Mutating a minibinder against a DUF4252 domain-containing protein

The binder covers a surface of helices and loops on the target, a DUF4252 domain-containing protein from Bacteroidota. Exposed nonpolar side chains and loop backbone lie there beside a helix bearing acidic residues. All structures and effects on binding here are a model's predictions, plausible but never measured.

Target sequence: MIRKLLISLTLLFVISSATIAQESLTLTLATFNKWSKVVSNTGFPLTESFNDGKVEYRAKFMLSMEKAFIVRVTPLSSFESLISTLHNFERYLWNGYNVVYGNVNNTTFLIIEVPENKLIFSIKVEEKMKKLDLEELAENVKFRQLKPVAAPVKK

Starting binder, 79 residues: SRRRRPLSPENERRLDAIADRALRRYRERGGSAEEAELGRRFFRGARGFSARLVERLFPRSLPVTEDDRRFFFAALARQ

Folding the sequences together gives this model.
């Protein structure tokens, strides 16, 4: 019983890819990989990456020699389903974005609805971090640059 | 509200020197080249963060003198 609840809380990032009916990401893997290289070059070395077709892209970056953060990108349609499984979280507006911040045990997350890019941008760290710290991290990794690529149009 | 100011060229050079000294000492004490490269990347990225966040993330294993640490965080706070 309790383990199912804990799994539900800790698997927010995992279960969204497996069981929830989802629209596909319009962001291409190529654009996600290019973005992750930009992040790596700004001082957050990329150490792991993963993709699950058009449902989820993930990247793990080093914050420092000892600490890391995980970014996940999922389709925009997943936002309400993701937050509906959470307990003890804060939902608020930040720079015009709908955002969810939570701290569960030794894990902190920030989930940002990015409608202009048709995606959900999430950061997770395996330690307690303040809301302002994760907001600053999101700004510094330039989460807005994860844009769908439009096909060139010739007249 | 206003964006962070860029560091002066002199401050940039001094921050680079602090990083180089700390990473050299790390290597001399048996730290791996791979870990030292992570440290160098941290020093590079730190200039994009507030002093408060950098202080929270600062690697405990880096041998930075008190004077160098003081200058480093003062420079970040002036950004």
């Amino acid at each position: 019983m309790i383990r199912k609840l804990l799994i539900s809380l800790t698997l927010l990032f995992v279960i969204s890819s497996a069981t929830i009916a989802q629209e596909s990401l319009t962001l291409t893997l190529a654009t996600f990989n290019k973005w992750s290289k930009v992040v790596s070059n700004t001082g957050f070395p990329l150490t792991e990456s993963f993709n699950d077709g058009k449902v989820e892209y993930r990247a793990k970056f080093m914050l420092s020699m000892e600490k890391a953060f995980i970014v996940r990108v999922t389709p925009l349609s997943s936002f309400e389903s993701l937050i509906s499984t959470l307990h003890n979280f804060e939902r608020y507006l930040w720079n015009g974005y709908n955002v969810v911040y939570g701290n569960v045990n030794n894990t902190t997350f920030l989930i940002i609805e990015v409608p202009e890019n048709k995606l959900i941008f999430s950061i997770k760290v395996e330690e307690k971090m303040k809301k302002l710290d994760l907001e600053e991290l999101a700004e510094n990794v330039k989460f807005r640059q994860l844009k769908p690529v439009a096909a060139p149009v010739k007249k | 509200s206003r964006r962070r100011r860029p560091l002066s060229p002199e401050n940039e050079r001094r921050l680079d020197a602090i990083a180089d000294r700390a990473l050299r000492r790390y290597r001399e004490r048996g730290g791996s080249a791979e870990e030292a490269e992570l440290g160098r990347r941290f020093f590079r990225g730190a200039r994009g963060f507030s002093a408060r966040l950098v202080e929270r993330l600062f690697p405990r294993s880096l041998p930075v003198t008190e004077d160098d640490r003081r200058f480093f965080f003062a420079a970040l706070a002036r950004q």

The binder's second helix lies along target Ser40 to Pro45, its third helix meets target Asp133 and Glu136, and the loop that follows runs past target Met65 and Glu66. Each mutant is built from and compared with the parent sequence, meaning the best design up to that point. Mutations always refer to the binder, and target residues are marked as such.

Mutant 1. p.Ser61Asp replaces a serine in the loop after helix 3 that hydrogen bonds to target Glu66. Computed binding goes down sharply. The model finds no reliable placement for the binder, probably because a hydroxyl donor has become a negative charge facing another negative charge.

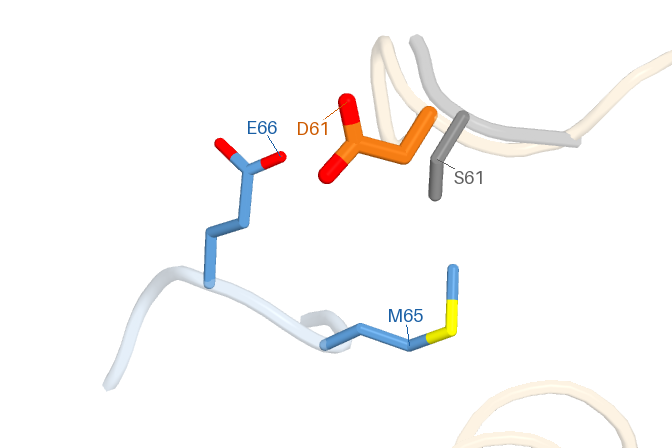
p.Ser61Asp near target Met65 and Glu66, with the old side chain gray, the new one orange and target residues blue. These views use one predicted model apiece and draw its polar contacts as dashes; the description keeps to bonds found in a majority of the models.

Mutant 2. In the same loop, p.Arg60Tyr changes an arginine that only grazes target Glu66. The calculation strongly disfavors it and leaves the binder's position uncertain. So faint a contact explains little, though a positive charge near the glutamate may be useful.

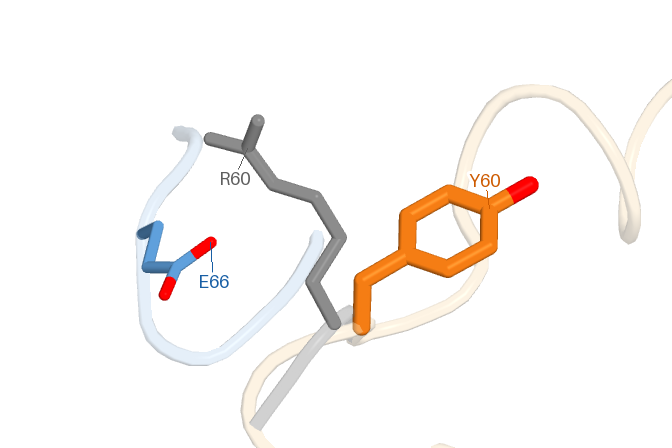
p.Arg60Tyr beside target Glu66.

Mutant 3. p.Leu57Ile alters a helix 3 leucine that rests against target Leu63. Computed binding goes up, and Ile57 enters the parent sequence. The isoleucine keeps that contact, reaches target Lys67 and forms a backbone hydrogen bond to target Ser64. Branching closer to the backbone may seat this end of the helix more snugly against the target loop.

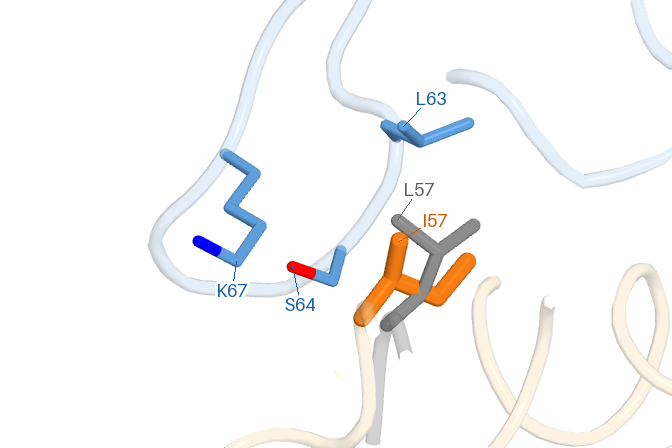
p.Leu57Ile with target Leu63, Ser64 and Lys67.

Mutant 4. p.Phe58Pro removes a loop phenylalanine that has only marginal contact with target Glu66. There is a large drop in computed binding, and no dependable complex emerges. Proline restricts the backbone and lacks an amide hydrogen, so it may distort the path out of helix 3. The lost ring may also have supported the binder's own fold.

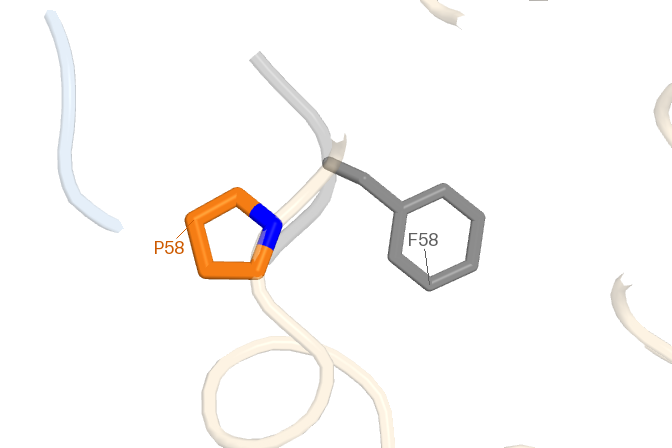
p.Phe58Pro laid onto the parent's pose, with no target residue near enough to draw.

Mutant 5. In helix 1, p.Tyr26Lys replaces a tyrosine lying against target Met65. This mutant is disfavored by the calculation. The lysine hardly reaches the methionine, which suggests that a broad aromatic face covers this nonpolar side chain better than a flexible, charged one.

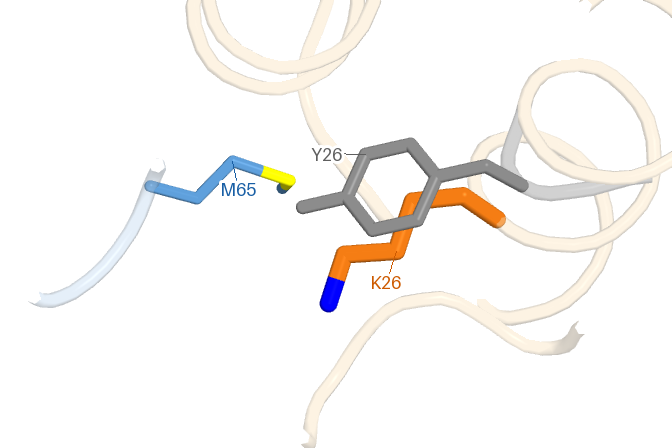
p.Tyr26Lys next to target Met65.

Mutant 6. p.Arg41Gln and p.Arg44Lys come together in helix 2. Binder Arg41 lies against target Gly43 and Pro45, while binder Arg44 skims target Asn41 and Thr42. Computed binding rises, and both mutations are carried forward. The glutamine keeps the arginine's contacts, and the lysine hydrogen bonds to the backbone of target Asn41 while settling against target Thr42 and Gly43. The lysine's closer fit is a plausible reason, but the pair does not separate their contributions.

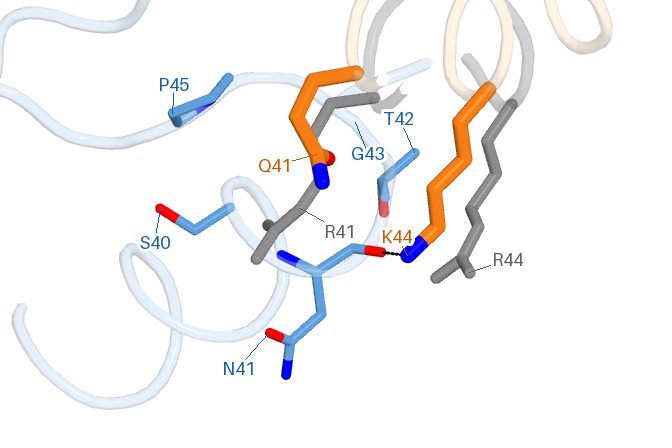
p.Arg41Gln and p.Arg44Lys along target Ser40, Asn41, Thr42, Gly43 and Pro45.

Mutant 7. p.Gly48Ser changes a helix 2 glycine whose backbone hydrogen bonds to target Asn140, and p.Arg56Trp changes a helix 3 arginine that bonds to the backbone of target Lys128. The calculation disfavors the pair. Ser48 only brushes target Thr42, Glu136 and Asn140, while Trp56 leans on target Lys67, Glu127 and Met129. Both original hydrogen bonds are gone, and either loss could outweigh the new packing and a new backbone bond from binder Arg60 to target Glu66.

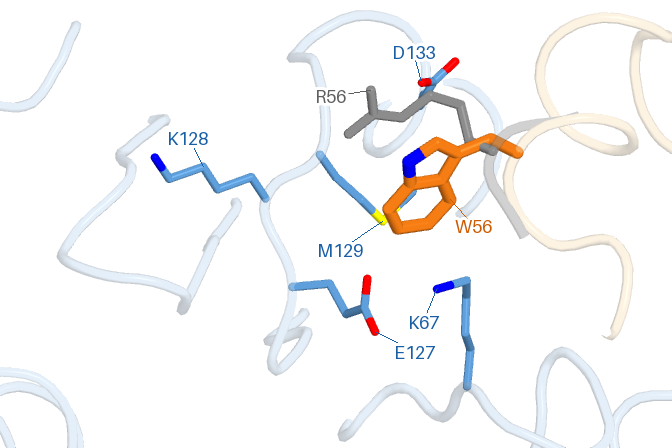
p.Arg56Trp among target Lys67, Glu127, Lys128, Met129 and Asp133.

Mutant 8. p.Gln41Trp replaces the glutamine over target Gly43 and Pro45, and p.Arg52Gln replaces a helix 3 arginine that, in this parent, only lightly touches target Leu132 and Asp133. Computed binding goes down. The tryptophan adds contact with target Asn41, while Gln52 has no consistent partner. An awkwardly bulky ring or the lost positive charge could be responsible.

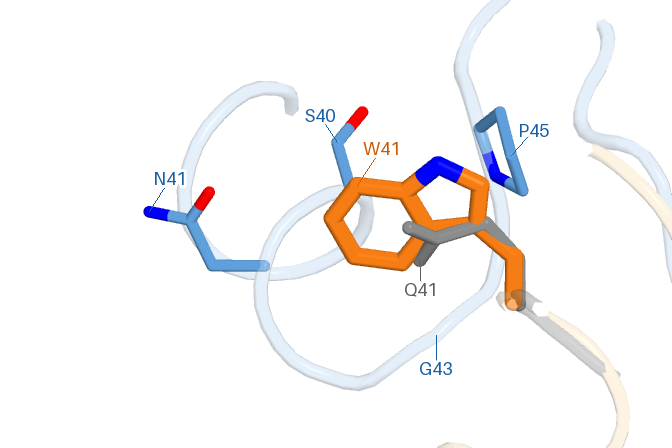
p.Gln41Trp over target Ser40, Asn41, Gly43 and Pro45.

Mutant 9. p.Lys44Asn shortens the lysine that meets target Asn41, Thr42 and Gly43. Alongside it, p.Ser50Arg replaces a loop serine that hydrogen bonds to target Glu136 through both backbone and side chain. The combination is heavily disfavored by the calculation, which cannot settle on a bound arrangement. Asparagine may be too short, and arginine, despite its complementary charge, may not reproduce the serine's compact grip.

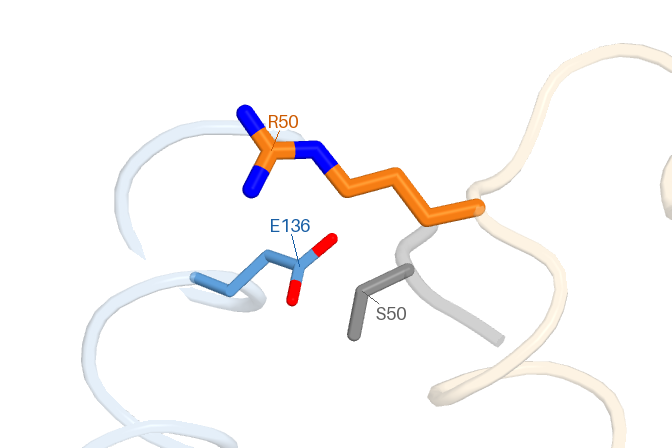
p.Ser50Arg beside target Glu136.

Mutant 10. p.Phe49Leu trims a loop phenylalanine touching target Phe44, Leu63, Glu136, Leu137 and Asn140, and p.Leu62Glu changes a loop leucine resting on target Met65. Computed binding falls steeply, with no trustworthy pose to inspect. One mutation shrinks a nonpolar side chain and the other puts a charge against methionine, and this mutant alone cannot say which matters.

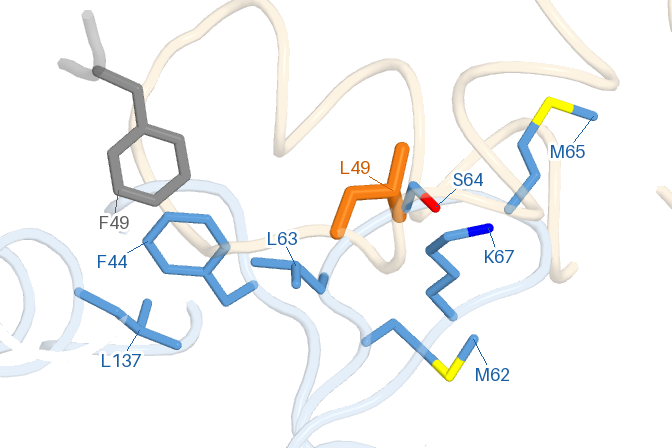
p.Phe49Leu laid onto the parent's pose, near target Phe44, Met62, Leu63, Met65 and Leu137.

Mutant 11. p.Arg52Asp reverses the charge of the arginine at the edge of target Leu132 and Asp133. Computed binding is essentially unchanged, and the parent sequence stays. Asp52 makes no lasting target contact, while binder Arg56 loses its bond to target Lys128 and sits near the like charge of target Lys130. Position 52 seems tolerant, which points toward the tryptophan as the liability in mutant 8.

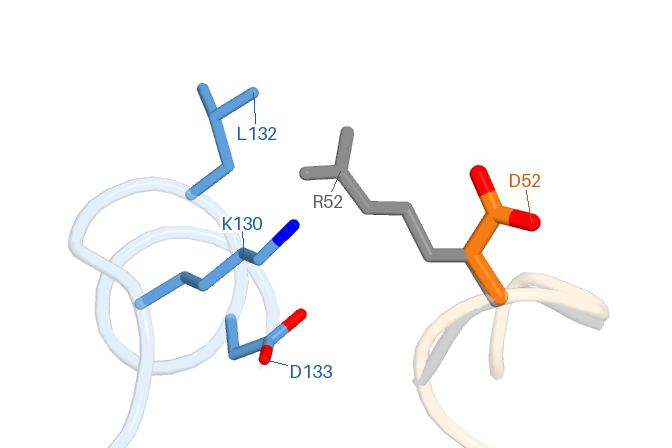
p.Arg52Asp near target Lys130, Leu132 and Asp133.

Mutant 12. p.Gln41Val swaps out the glutamine that covers target Gly43 and Pro45. The calculation disfavors the swap. Valine touches the same residues, but binder Lys44 and Gly48 lose their hydrogen bonds to target Asn41 and Asn140. Binder Phe49 trades target Leu63 for Thr42, and binder Arg56 gains a backbone bond to target Lys67. Valine, which suits helices poorly, may shift how helix 2 sits.

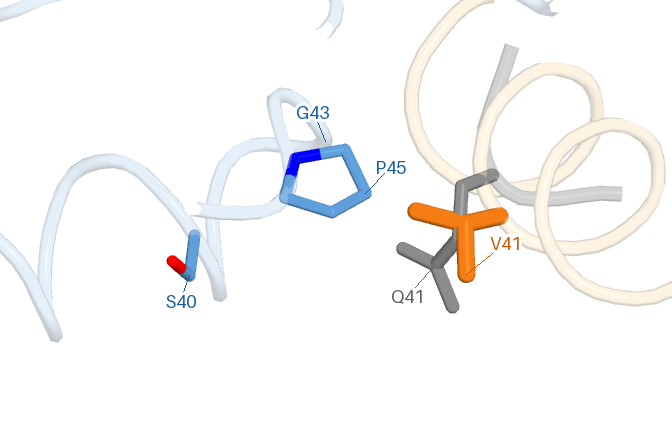
p.Gln41Val with target Ser40, Gly43 and Pro45.

Mutant 13. p.Gln41Arg restores the original residue over target Gly43 and Pro45, while p.Gly45Ser enlarges a helix 2 glycine that faintly contacts target Thr42, Gly43 and Phe44. Computed binding goes far down. The arginine adds a hydrogen bond to the backbone of target Ser40, and the serine presses against target Gly43 and Phe44. These contacts do not explain the drop, though even a small side chain could crowd so close an approach.

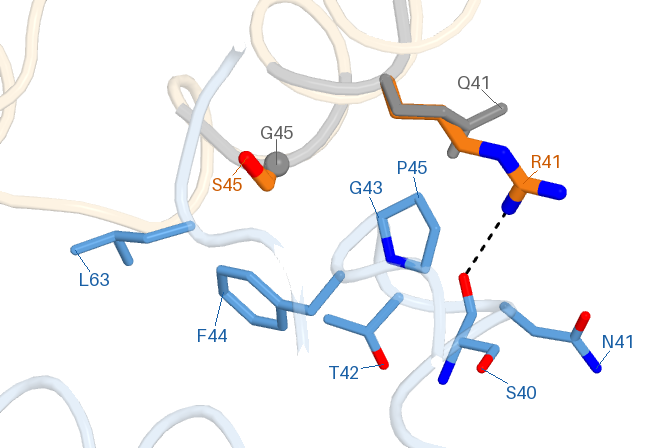
p.Gln41Arg and p.Gly45Ser against target Ser40 through Pro45 and Leu63.

Mutant 14. p.Glu35Pro changes a helix 2 glutamate with just a glancing contact to target Met65. It is strongly disfavored by the calculation, and the binder has no well-defined position. Proline probably disturbs the helix that presents much of the interface.

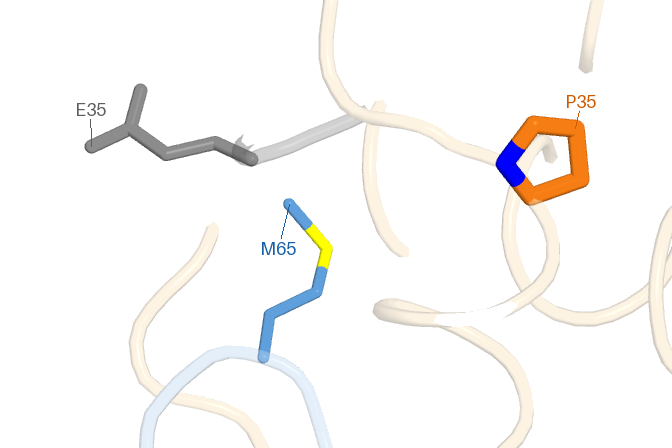
p.Glu35Pro laid onto the parent's pose, near target Met65.

Mutant 15. p.Phe49Leu now comes alone, replacing the ring that touches target Phe44, Leu63, Glu136, Leu137 and Asn140. Computed binding goes up, and Leu49 joins the parent sequence. The leucine retains only target Phe44 and Asn140. However, binder Arg56 gains a salt bridge to target Glu127 and contact with target Met129, and the backbone of binder Arg60 bonds to target Glu66. The smaller side chain may let neighboring segments settle better. This result also implicates p.Leu62Glu in mutant 10.

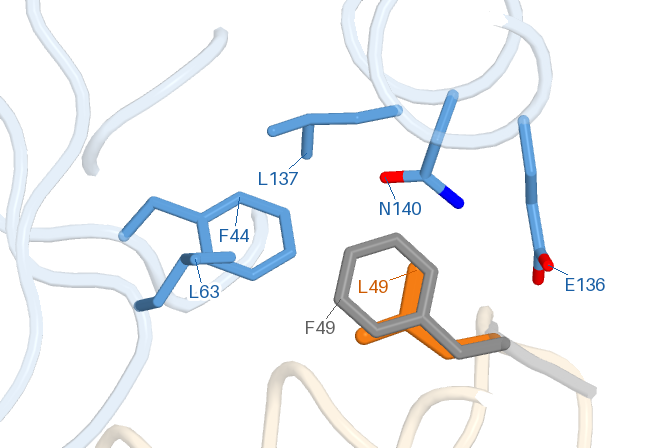
p.Phe49Leu among target Phe44, Leu63, Glu136, Leu137 and Asn140.

Mutant 16. p.Gln41Arg, by itself, replaces a glutamine that now touches only target Pro45. Computed binding declines. The arginine also reaches target Gly43, and binder Arg56 gains a salt bridge to target Asp133, so the contacts offer no explanation. The result hints that glutamine helped in mutant 6 and that Ser45 deepened the loss in mutant 13, although the parents differ.

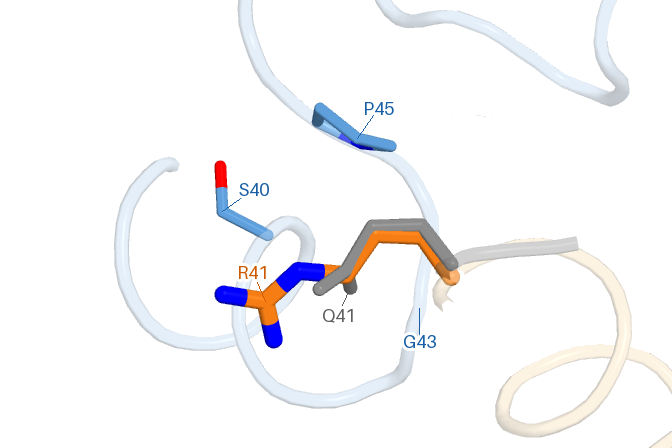
p.Gln41Arg near target Ser40, Gly43 and Pro45.

Mutant 17. p.Gln41Ile changes the glutamine on target Pro45, and p.Arg56Trp removes the arginine engaging target Glu127, Lys128 and Met129. The calculation disfavors this pair by a wide margin. Ile41 touches target Gly43 and Pro45, Trp56 touches target Lys67 and Met129, and binder Pro59 gains target Glu66. The arginine's salt bridge and hydrogen bond vanish, and binder Lys44 lets go of target Asn41, Thr42 and Gly43. Losses at either site could account for the result.

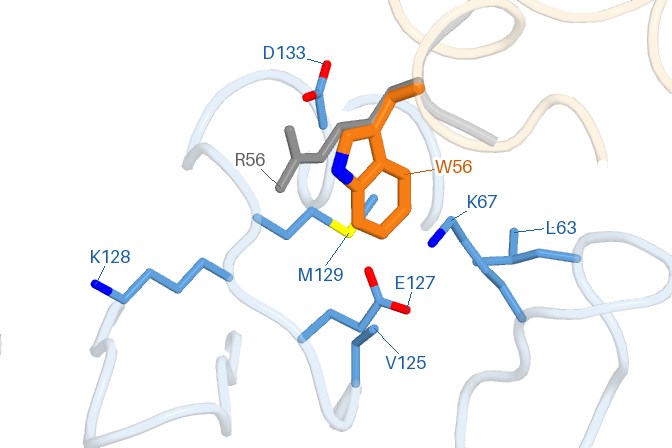
p.Arg56Trp with target Lys67, Glu127, Lys128, Met129 and Asp133.

Mutant 18. p.Leu49Tyr puts an aromatic ring in place of the leucine against target Phe44 and Asn140. Computed binding drops markedly. Tyrosine keeps both partners, but binder Gly48 loses its bond to target Asn140, and binder Lys44 no longer rests on target Thr42 and Gly43. Extra bulk may push helix 2 away, consistent with leucine also outperforming phenylalanine.

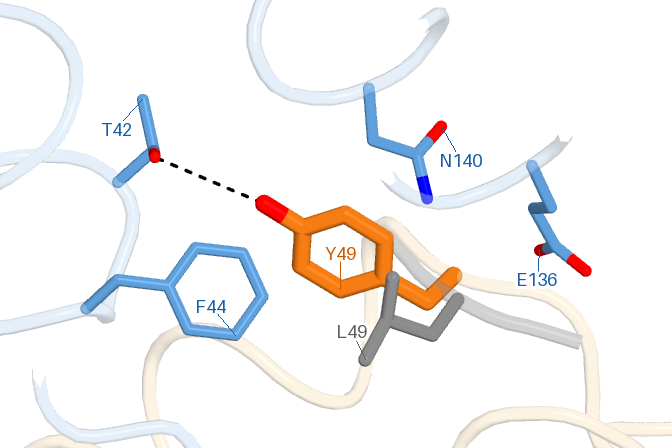
p.Leu49Tyr with target Thr42, Phe44, Glu136 and Asn140.

Mutant 19. p.Gln41Arg, over target Pro45, is paired with p.Leu53Gly, which removes a helix 3 side chain lying across target Asp133 and Glu136. Computed binding goes down severely, and the model cannot place the binder with assurance. The arginine alone cost less in the same parent, so glycine probably adds the damage by removing packing and loosening the helix.

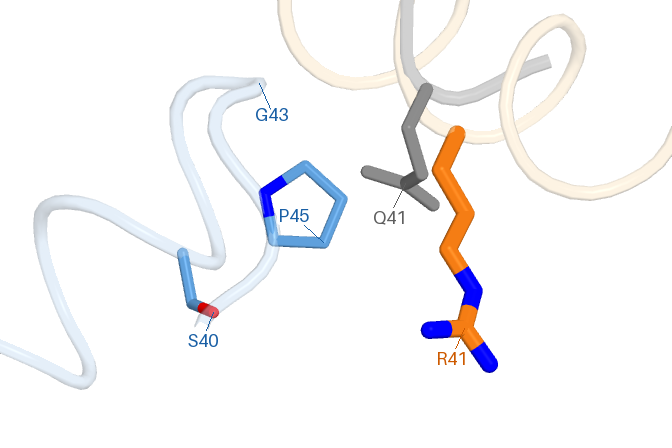
p.Gln41Arg beside target Ser40, Gly43 and Pro45.

The best design overall is mutant 15, carrying p.Arg41Gln, p.Arg44Lys, p.Phe49Leu and p.Leu57Ile. Its computed binding is far above that of the starting binder, and its interface is predicted with confidence.

Final binder: SRRRRPLSPENERRLDAIADRALRRYRERGGSAEEAELGRQFFKGARGLSARLVERIFPRSLPVTEDDRRFFFAALARQ

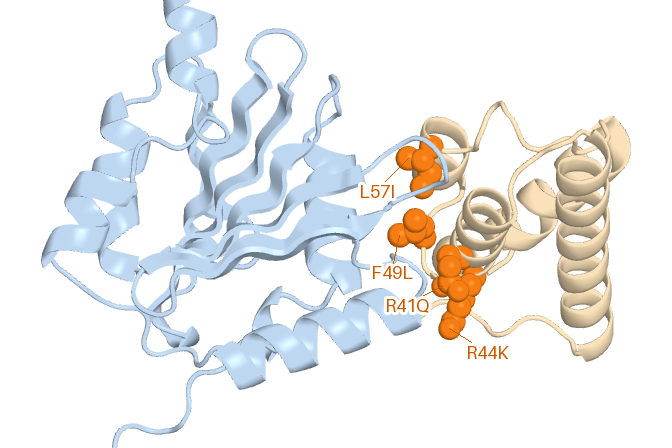
The final complex, with the target pale blue, the binder pale orange and side chains that differ from the start as orange spheres.

For this target, the predictions favor nonpolar cover around its Met65, supplied by binder Tyr26, Leu38, Pro59 and Leu62. They prefer binder Ile57 against target Leu63 and Lys67, Leu49 against target Phe44 and Asn140, and Leu53 across the stems of target Asp133 and Glu136.

Around that packing, the favored design makes closely fitted polar contacts. Binder Ser50 and Ser61 hydrogen bond to target Glu136 and Glu66, binder Lys44 reaches the backbone of target Asn41, and binder Arg56 pairs with target Glu127. Glutamine fares best at binder position 41, and Arg60 is worth keeping. The glycines at 45 and 48 also look safer unchanged, though they were varied only in pairs. Binder Arg52 forms salt bridges in the final model, yet tolerated charge reversal in an earlier parent.

The predictions argue against acidic residues at binder positions 61 and 62, lysine at 26, aromatic rings at 49, glycine at 53, proline at 35 or 58, and probably tryptophan at 56. They favor side chains that fit while preserving neighboring hydrogen bonds over those that simply touch more of the target.